# Designing a nanobody against ribosomal protein mL49

The target is large ribosomal subunit protein mL49 from Ceratobasidiaceae.

Target sequence: MFSTLVRRLVSASAPVAPLASGSKITTVKYPYFVARQPTSGRLPVYNEFRAGTKATTIIRNVDGNAGALREDLLASLFQTVKRKPKVVVRHGKHIEIQGTWRNPIAEWLLSRGF

Starting nanobody and first reference, numbered sequentially along the chain: ELQLVESGGGLVQAGGSLTVSCAASGFTLQYSDMGWSRQAPGKERELVAGIYFLGGTKYADTVKGRFTISRDNAKNTLYLQMNSLKPEDTAMYYCARGIYLASRKRYEIVYWGQGTQVTVSG

A model of the two together, with the target as the first chain:
Amino acid sequence: MFSTLVRRLVSASAPVAPLASGSKITTVKYPYFVARQPTSGRLPVYNEFRAGTKATTIIRNVDGNAGALREDLLASLFQTVKRKPKVVVRHGKHIEIQGTWRNPIAEWLLSRGF
Amino acid sequence: ELQLVESGGGLVQAGGSLTVSCAASGFTLQYSDMGWSRQAPGKERELVAGIYFLGGTKYADTVKGRFTISRDNAKNTLYLQMNSLKPEDTAMYYCARGIYLASRKRYEIVYWGQGTQVTVSG
């Protein structure tokens, strides 16, 4: 079931009173999608460790605009981090993040409905 | 179901202090971007404070240094401590959950509570 996105809040008039009570959730449409693995039901987020290199976190097989997901990570999850990790899109569909961020990234994706 | 319930508003003298709170249910507040917005009569709603997934905070210039946003994750509750209150702070205060969308370069507010009135007498 899909709801209309409410867009007018930041600089526009407040919503009318009928929306106040009981808080209405609006389905947010993303220009990307992160599918769960069919067999495990888990989000495709992994910490990777390689000899001689620093650990990274990868989000695999992002559908749609992986660049937009990168920008959302930087501007939301990492918004207030003083030293933001390097975030790179690989092969147009994988996102590699410097450091060990598996749990925060998975929780962040869950909070966005993935 | 998902619910945001604000409380703690009231009448306070200019220069005074007040704390408003927002009880959340149906989702985990700790893992959400949350904020306080306010709307005075005849004015547009404005975001005054935000607390973000990793704990960072941001404030509107009009309240910076006077207001403090915080959360109690065990109680799933968001707070706004308001100090040095001015008559201009008189407004309905709303707890809000937002989701950032890079494609729009802003937070989309996905729902609001009913609000709690704060009135600052001069």

Every structure and binding outcome here comes from computation rather than measurement.

## 1. D33L/R106E

Problem: Is predicted binding tighter or looser after D33L/R106E?

Solution: Looser, so the reference stays. The binder's D33, in CDR1, hydrogen-bonds to target S76, while R106, in CDR3, has no consistent partner. Leucine cannot make that bond, but the mutant cannot be placed reliably, and neither substitution can be singled out.

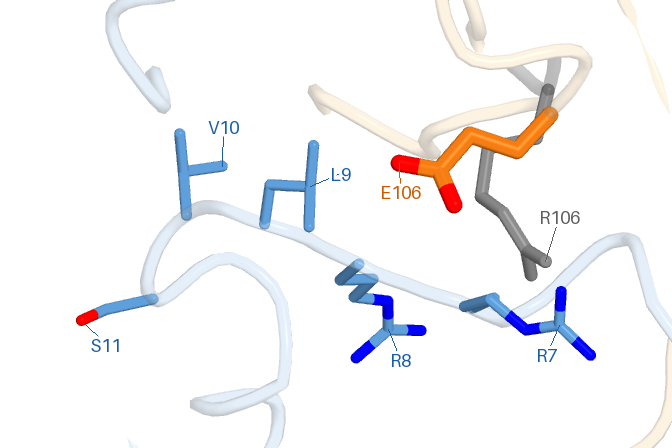
R106E beside target R7 to S11, with the old side chain gray, the new one orange and target residues blue. In every panel, a dashed line is a polar contact in that particular model; the text counts only contacts that most of the models share.

## 2. Y31I/Y111Q

Problem: We can afford only mutants expected to improve binding. Does Y31I/Y111Q qualify?

Solution: It qualifies; predicted binding rises greatly, making this the reference. In CDR1, I31 lies against target E107 and S111, giving up a backbone hydrogen bond to the latter. In CDR3, Q111 meets target S23 instead of I25. The binder resettles, pairing its V110 backbone with that of target K24. This mutant alone cannot divide the credit.

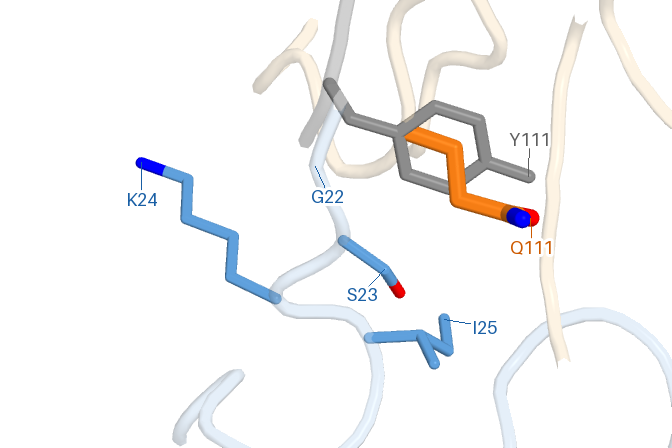
Y111Q with target G22, S23, K24 and I25.

## 3. F53E

Problem: Is F53E predicted to outperform the reference?

Solution: No, it is predicted to underperform and is dropped. F53, in CDR2, rests on target L77, P104 and E107. Glutamate keeps none of these contacts, and the binder docks differently. A negative charge probably suits neither the hydrophobic patch nor its acidic neighbor.

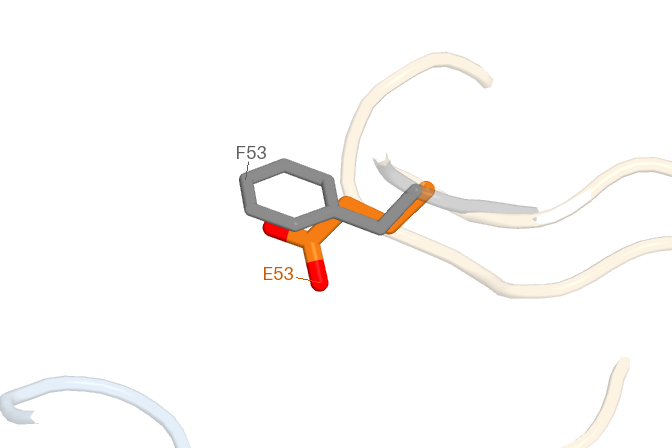
F53E, with the old binder laid onto the new pose and no target residue within drawing range.

## 4. A102K

Problem: Is A102K likely to reinforce the interaction?

Solution: No, the modelled interaction weakens, so alanine stays. A102, in CDR3, fits against target E71 and D72. Lysine keeps the backbone hydrogen bond to target D72 but leans on A75, forming no salt bridge. The binder moves, and its F53 loses target L77 and E107. Small size may matter more here than complementary charge.

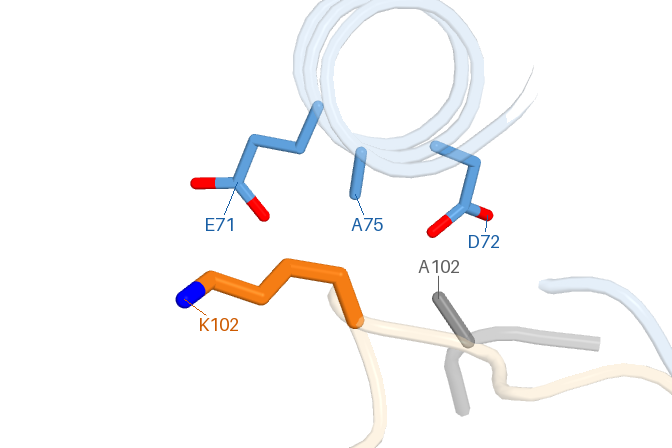
A102K with target E71, D72 and A75.

## 5. I99E

Problem: Should we expect tighter or looser binding after I99E?

Solution: Far looser, by prediction, and the reference stands. I99, in CDR3, nestles among target I25, Y30 and R112. With glutamate, no dependable binding arrangement emerges. Burying a charge probably costs more than the nearby arginine can repay.

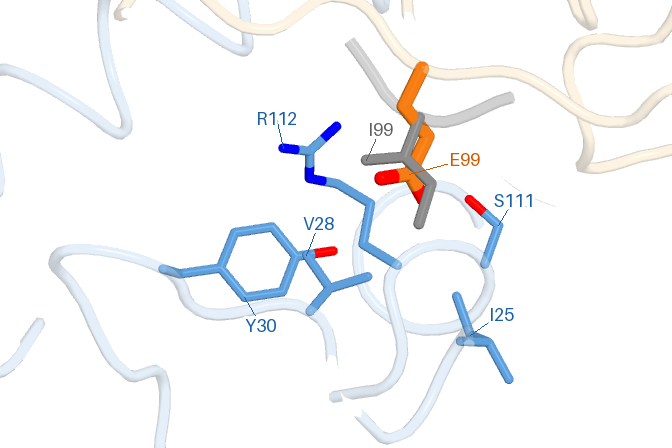
I99E laid onto the earlier pose, with target I25, V28, Y30, S111 and R112.

## 6. Q111H

Problem: If only predicted gains earn a place, does Q111H get one?

Solution: It doesn't; predicted binding falls. Glutamine touches target S23, whereas histidine hydrogen-bonds to it and reaches I25. However, the binder shifts, separating its L2, L101 and A102 from target S23, V28 and D72, respectively, as packing partners. Those losses may outweigh the local gain.

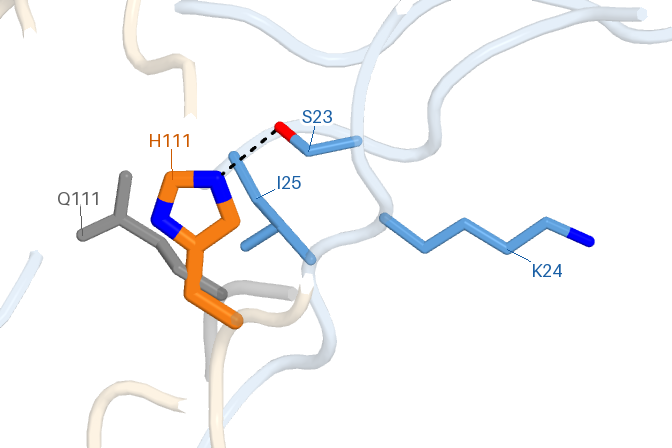
Q111H with target S23, K24 and I25, the old binder laid onto the new pose.

## 7. Q30R

Problem: Is it fair to expect Q30R to outperform the reference?

Solution: Yes, predicted binding improves, and this becomes the reference. Q30, in CDR1, has no lasting partner, but arginine forms a salt bridge with target E107. Its length and positive charge appear to put an idle position to work.

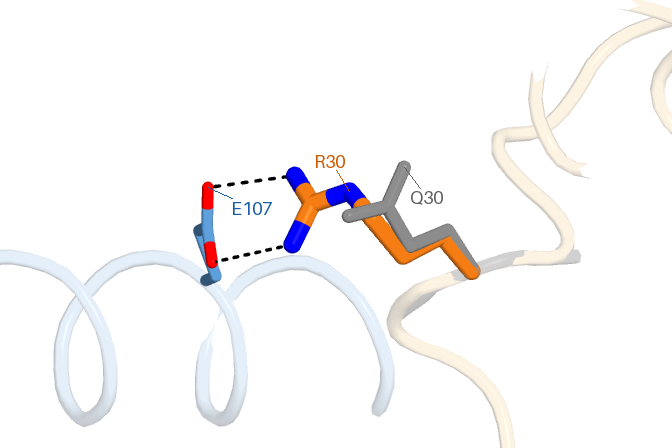
Q30R with target E107.

## 8. I99M

Problem: Is I99M likely to strengthen the interaction?

Solution: No, predicted binding is severely undermined, so isoleucine stays. Methionine retains target Y30 and R112 but exchanges I25 for V28. The binder's V110 also switches its backbone pairing from target K24 to T26. Hydrophobicity alone seems insufficient; isoleucine's branched shape may hold the loop in register.

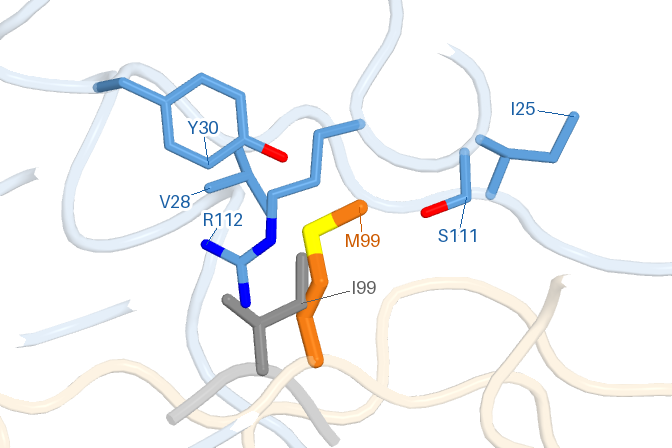
I99M with target I25, V28, Y30, S111 and R112.

## 9. R30H/Y52H

Problem: Does R30H/Y52H tighten or loosen modelled binding?

Solution: It loosens modelled binding and is set aside. The binder's R30 bridges to target E107, and its Y52, in CDR2, rests on target Q79. In a different docking arrangement, the histidines merely graze target T80 and M1, respectively. Losing the salt bridge plausibly hurts, though either substitution could contribute.

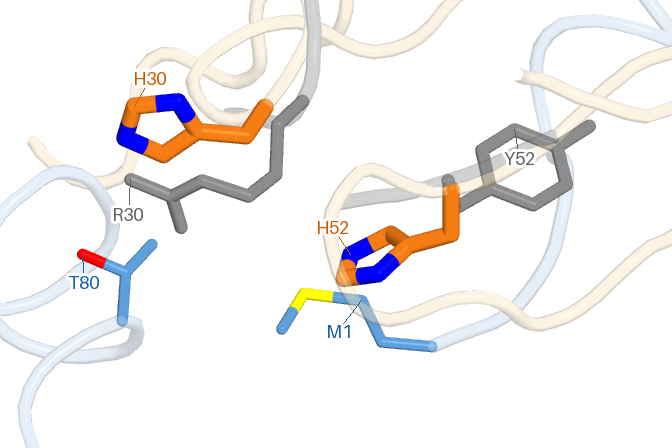
R30H/Y52H with target M1 and T80, the old binder laid onto the new pose.

## 10. Q111E

Problem: Our budget covers only predicted improvements. Does Q111E qualify?

Solution: It doesn't; predicted binding is essentially flat, and glutamine stays. Glutamate leaves target S23 for a salt bridge with K24. The binder's I109 gains backbone pairing with target I25, but its V110 loses backbone bonds to target S23 and K24. The exchanges apparently cancel.

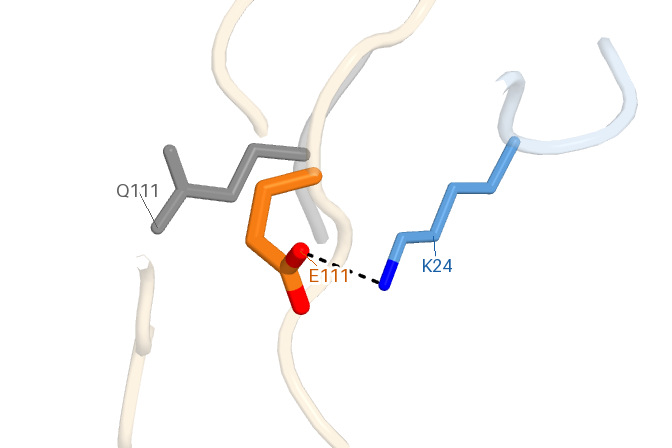
Q111E with target K24, the old binder laid onto the new pose.

## 11. R97E/Y100R

Problem: Can we expect R97E/Y100R to outperform the reference?

Solution: No, it falls far short in the prediction and is discarded. In CDR3, R97 hydrogen-bonds to the backbone of target S111, while Y100 contacts target A75 and bonds through its own backbone to target R112. The mutant has no trustworthy placement. Glutamate cannot replace arginine as a hydrogen-bond donor, but the two effects remain entangled.

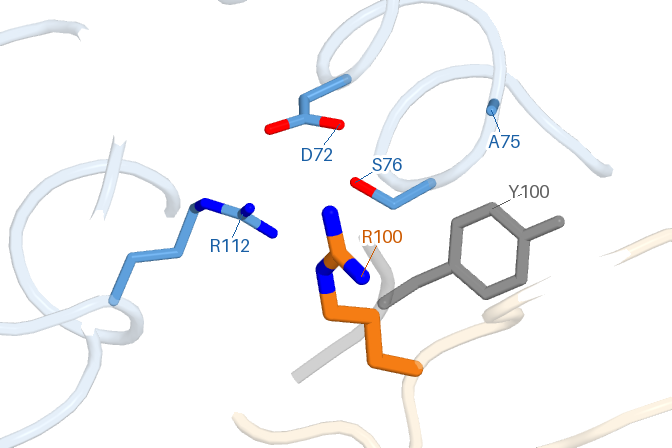
Y100R laid onto the earlier pose, with target D72, A75, S76 and R112.

## 12. I31Y

Problem: Is the interaction likely to be reinforced by I31Y?

Solution: No, predicted binding weakens sharply, so I31 remains. Isoleucine contacts target E107 and S111; tyrosine contacts L77, E107 and W108. As the binder adjusts, its R30 loses the salt bridge and its F53 leaves target P104. The larger ring may crowd its neighbors. This reversal supports isoleucine's own value, at least alongside binder R30.

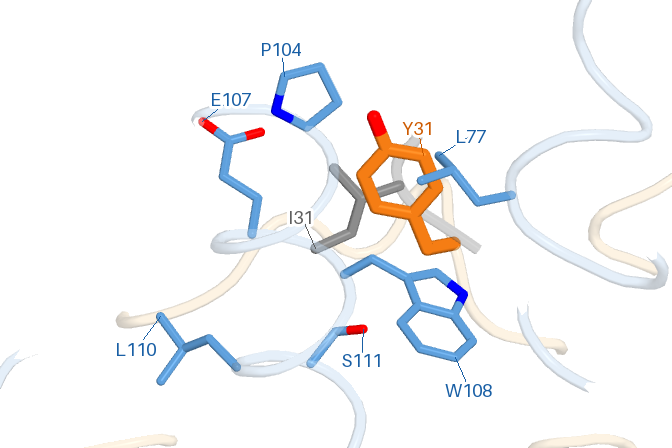
I31Y with target L77, P104, E107, W108, L110 and S111.

## 13. F53Y

Problem: Tighter or looser predicted binding after F53Y?

Solution: Tighter, and the mutant becomes the reference. Tyrosine keeps the ring's contacts with target L77, P104 and E107, gives up W108, and adds a hydrogen bond to E107. The binder's I31 also reaches target L110. The hydroxyl seems well suited to the acidic edge of this hydrophobic patch.

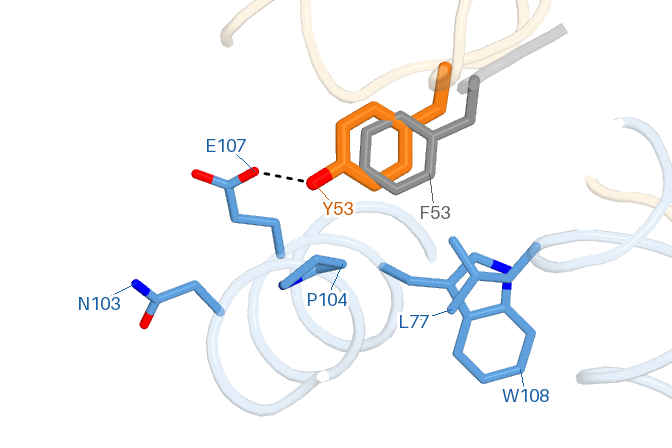
F53Y with target L77, N103, P104, E107 and W108.

## 14. Y52F

Problem: With room only for predicted gains, do we keep Y52F?

Solution: We don't; predicted binding hardly changes. Tyrosine lies against target Q79 and T80, and phenylalanine retains Q79. At this position the hydroxyl appears dispensable.

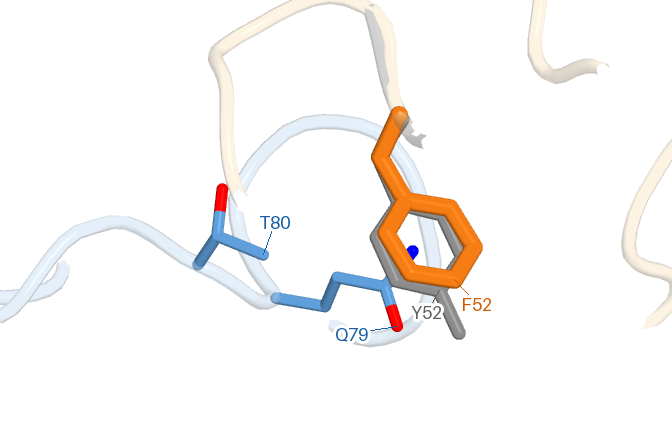
Y52F with target Q79 and T80.

## 15. D33W/Y52F

Problem: Is D33W/Y52F expected to beat the reference?

Solution: No, it is predicted to bind far less well, and the reference holds. The binder's D33 brushes target S76, whereas W33 finds no stable partner. Binder F52 retains target Q79 and T80, but the complex rearranges, and binder Y53 loses target P104 and E107. Since Y52F alone is about neutral, the bulky tryptophan is the likely cause.

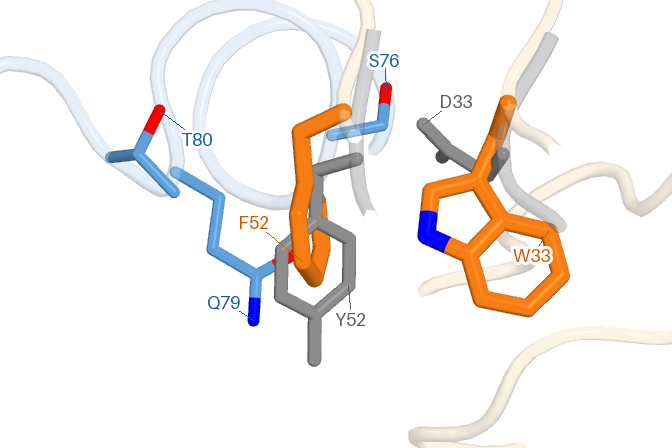
D33W/Y52F with target S76, Q79 and T80.

## 16. D33V/A102R

Problem: Is D33V/A102R likely to reinforce the interface?

Solution: No, predicted binding drops steeply, and neither substitution is kept. The binder's D33 lightly touches target S76, and its A102 sits against target E71 and D72. The mutant's placement is too uncertain to read new contacts. Arginine may be too large, as lysine seems to be, but valine could also contribute.

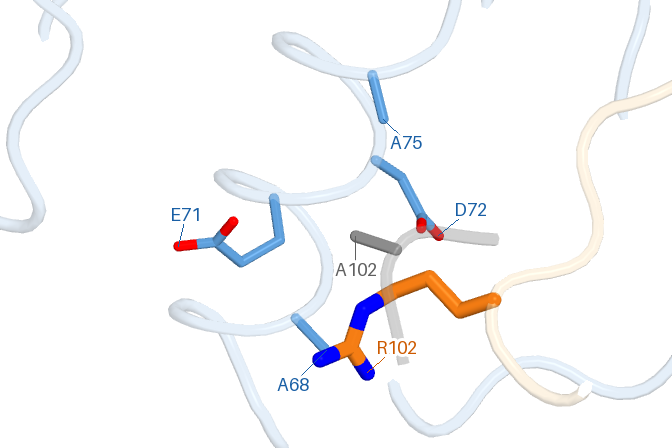
A102R with target A68, E71, D72 and A75.

## 17. R30Y

Problem: Is computed binding tighter or looser with R30Y?

Solution: Much looser in the prediction, so arginine stays. Tyrosine replaces the salt bridge to target E107 with a hydrogen bond. Elsewhere, binder I31 gains a backbone bond to target S111, while binder Y107 loses its bond to target Q79. A neutral donor seems a poor substitute for positive charge here.

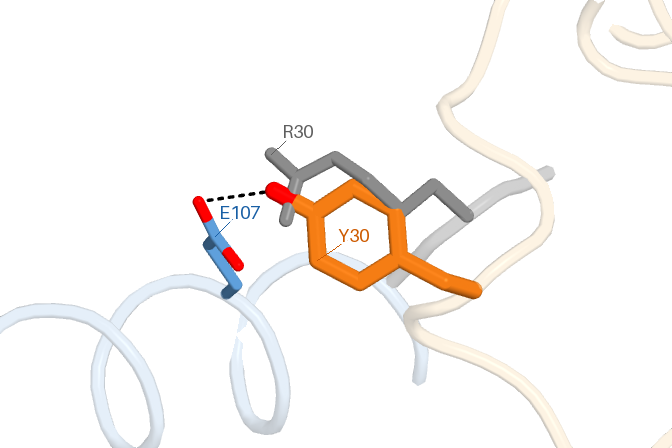
R30Y with target E107.

## 18. Y53V

Problem: Does Y53V merit a budget reserved for predicted improvements?

Solution: It doesn't; predicted binding falls heavily. Tyrosine covers target L77 and P104 and hydrogen-bonds to E107, while valine makes no persistent contact. The binder slides, and its Y107 loses the bond to target Q79. Valine is probably too short to span the patch.

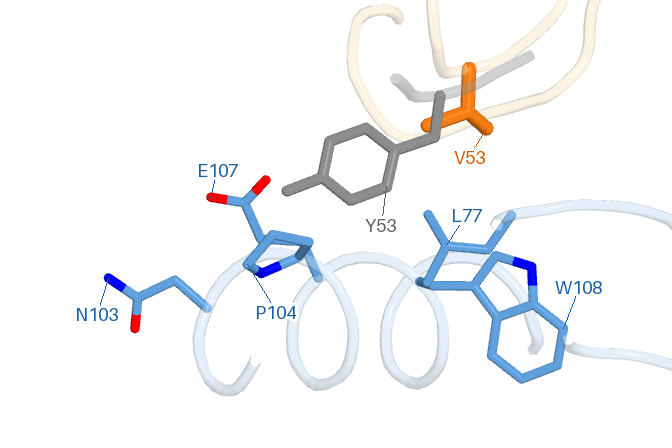
Y53V with target L77, N103, P104, E107 and W108.

## 19. S32A/Y52R

Problem: Should S32A/Y52R be expected to outperform the reference?

Solution: No, its predicted binding is far poorer, leaving the reference unchanged. S32, in CDR1, only skims target S111, while binder Y52 rests on target Q79 and T80. The mutant yields no reliable complex, so contacts cannot explain the result. Losing the ring may matter, but S32A is never tested alone.

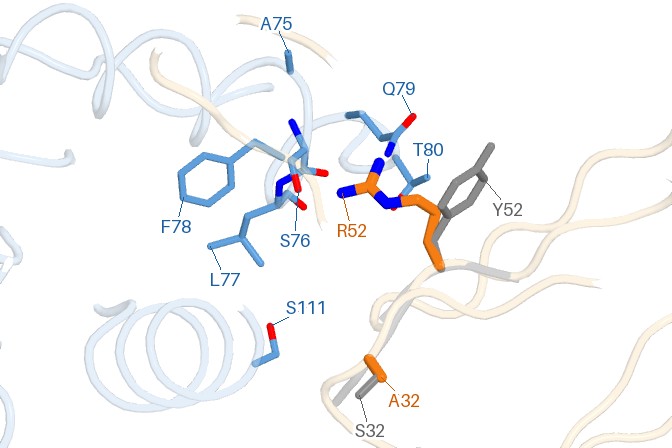
S32A/Y52R laid onto the earlier pose, with target A75 to T80 and S111.

## What this target wants from a binder

The best design carries Q30R/Y31I/F53Y/Y111Q. It has a confidently modelled interface and is predicted to bind far better than the starting nanobody.

Final sequence: ELQLVESGGGLVQAGGSLTVSCAASGFTLRISDMGWSRQAPGKERELVAGIYYLGGTKYADTVKGRFTISRDNAKNTLYLQMNSLKPEDTAMYYCARGIYLASRKRYEIVQWGQGTQVTVSG

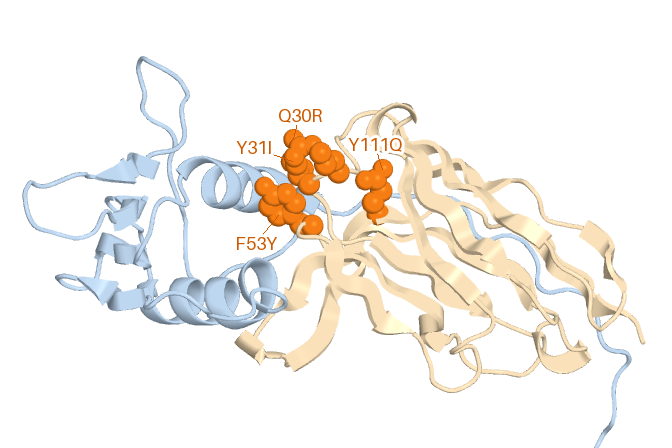
The final complex, with the target pale blue, the binder pale orange and side chains that differ from the start as orange spheres.

The predictions favor a cluster of binder residues around target E107: arginine at 30 for a salt bridge, isoleucine at 31 for compact packing, and tyrosine at 53 to donate a hydrogen bond while covering target L77 and P104. At binder position 52, either tyrosine or phenylalanine serves against target Q79.

In CDR3, they favor branched, hydrophobic I99 against target I25, Y30 and R112, and small A102 against target E71 and D72. The binder's R97 and Y100 supply hydrogen bonds to target S111 and R112, although their separate importance is untested. Its V110 and framework W112 hold the target's A20 to I25 stretch, partly through backbone bonds, and glutamine or glutamate fits between them at 111.

The predictions argue against glutamate or methionine at binder position 99, a long basic residue at 102, tyrosine at 30 or 31, and removal of the ring at 53. Every mutant replacing binder D33 also fares worse, though each carries a second substitution. Above all, the predictions favor new contacts that leave the surrounding ones intact.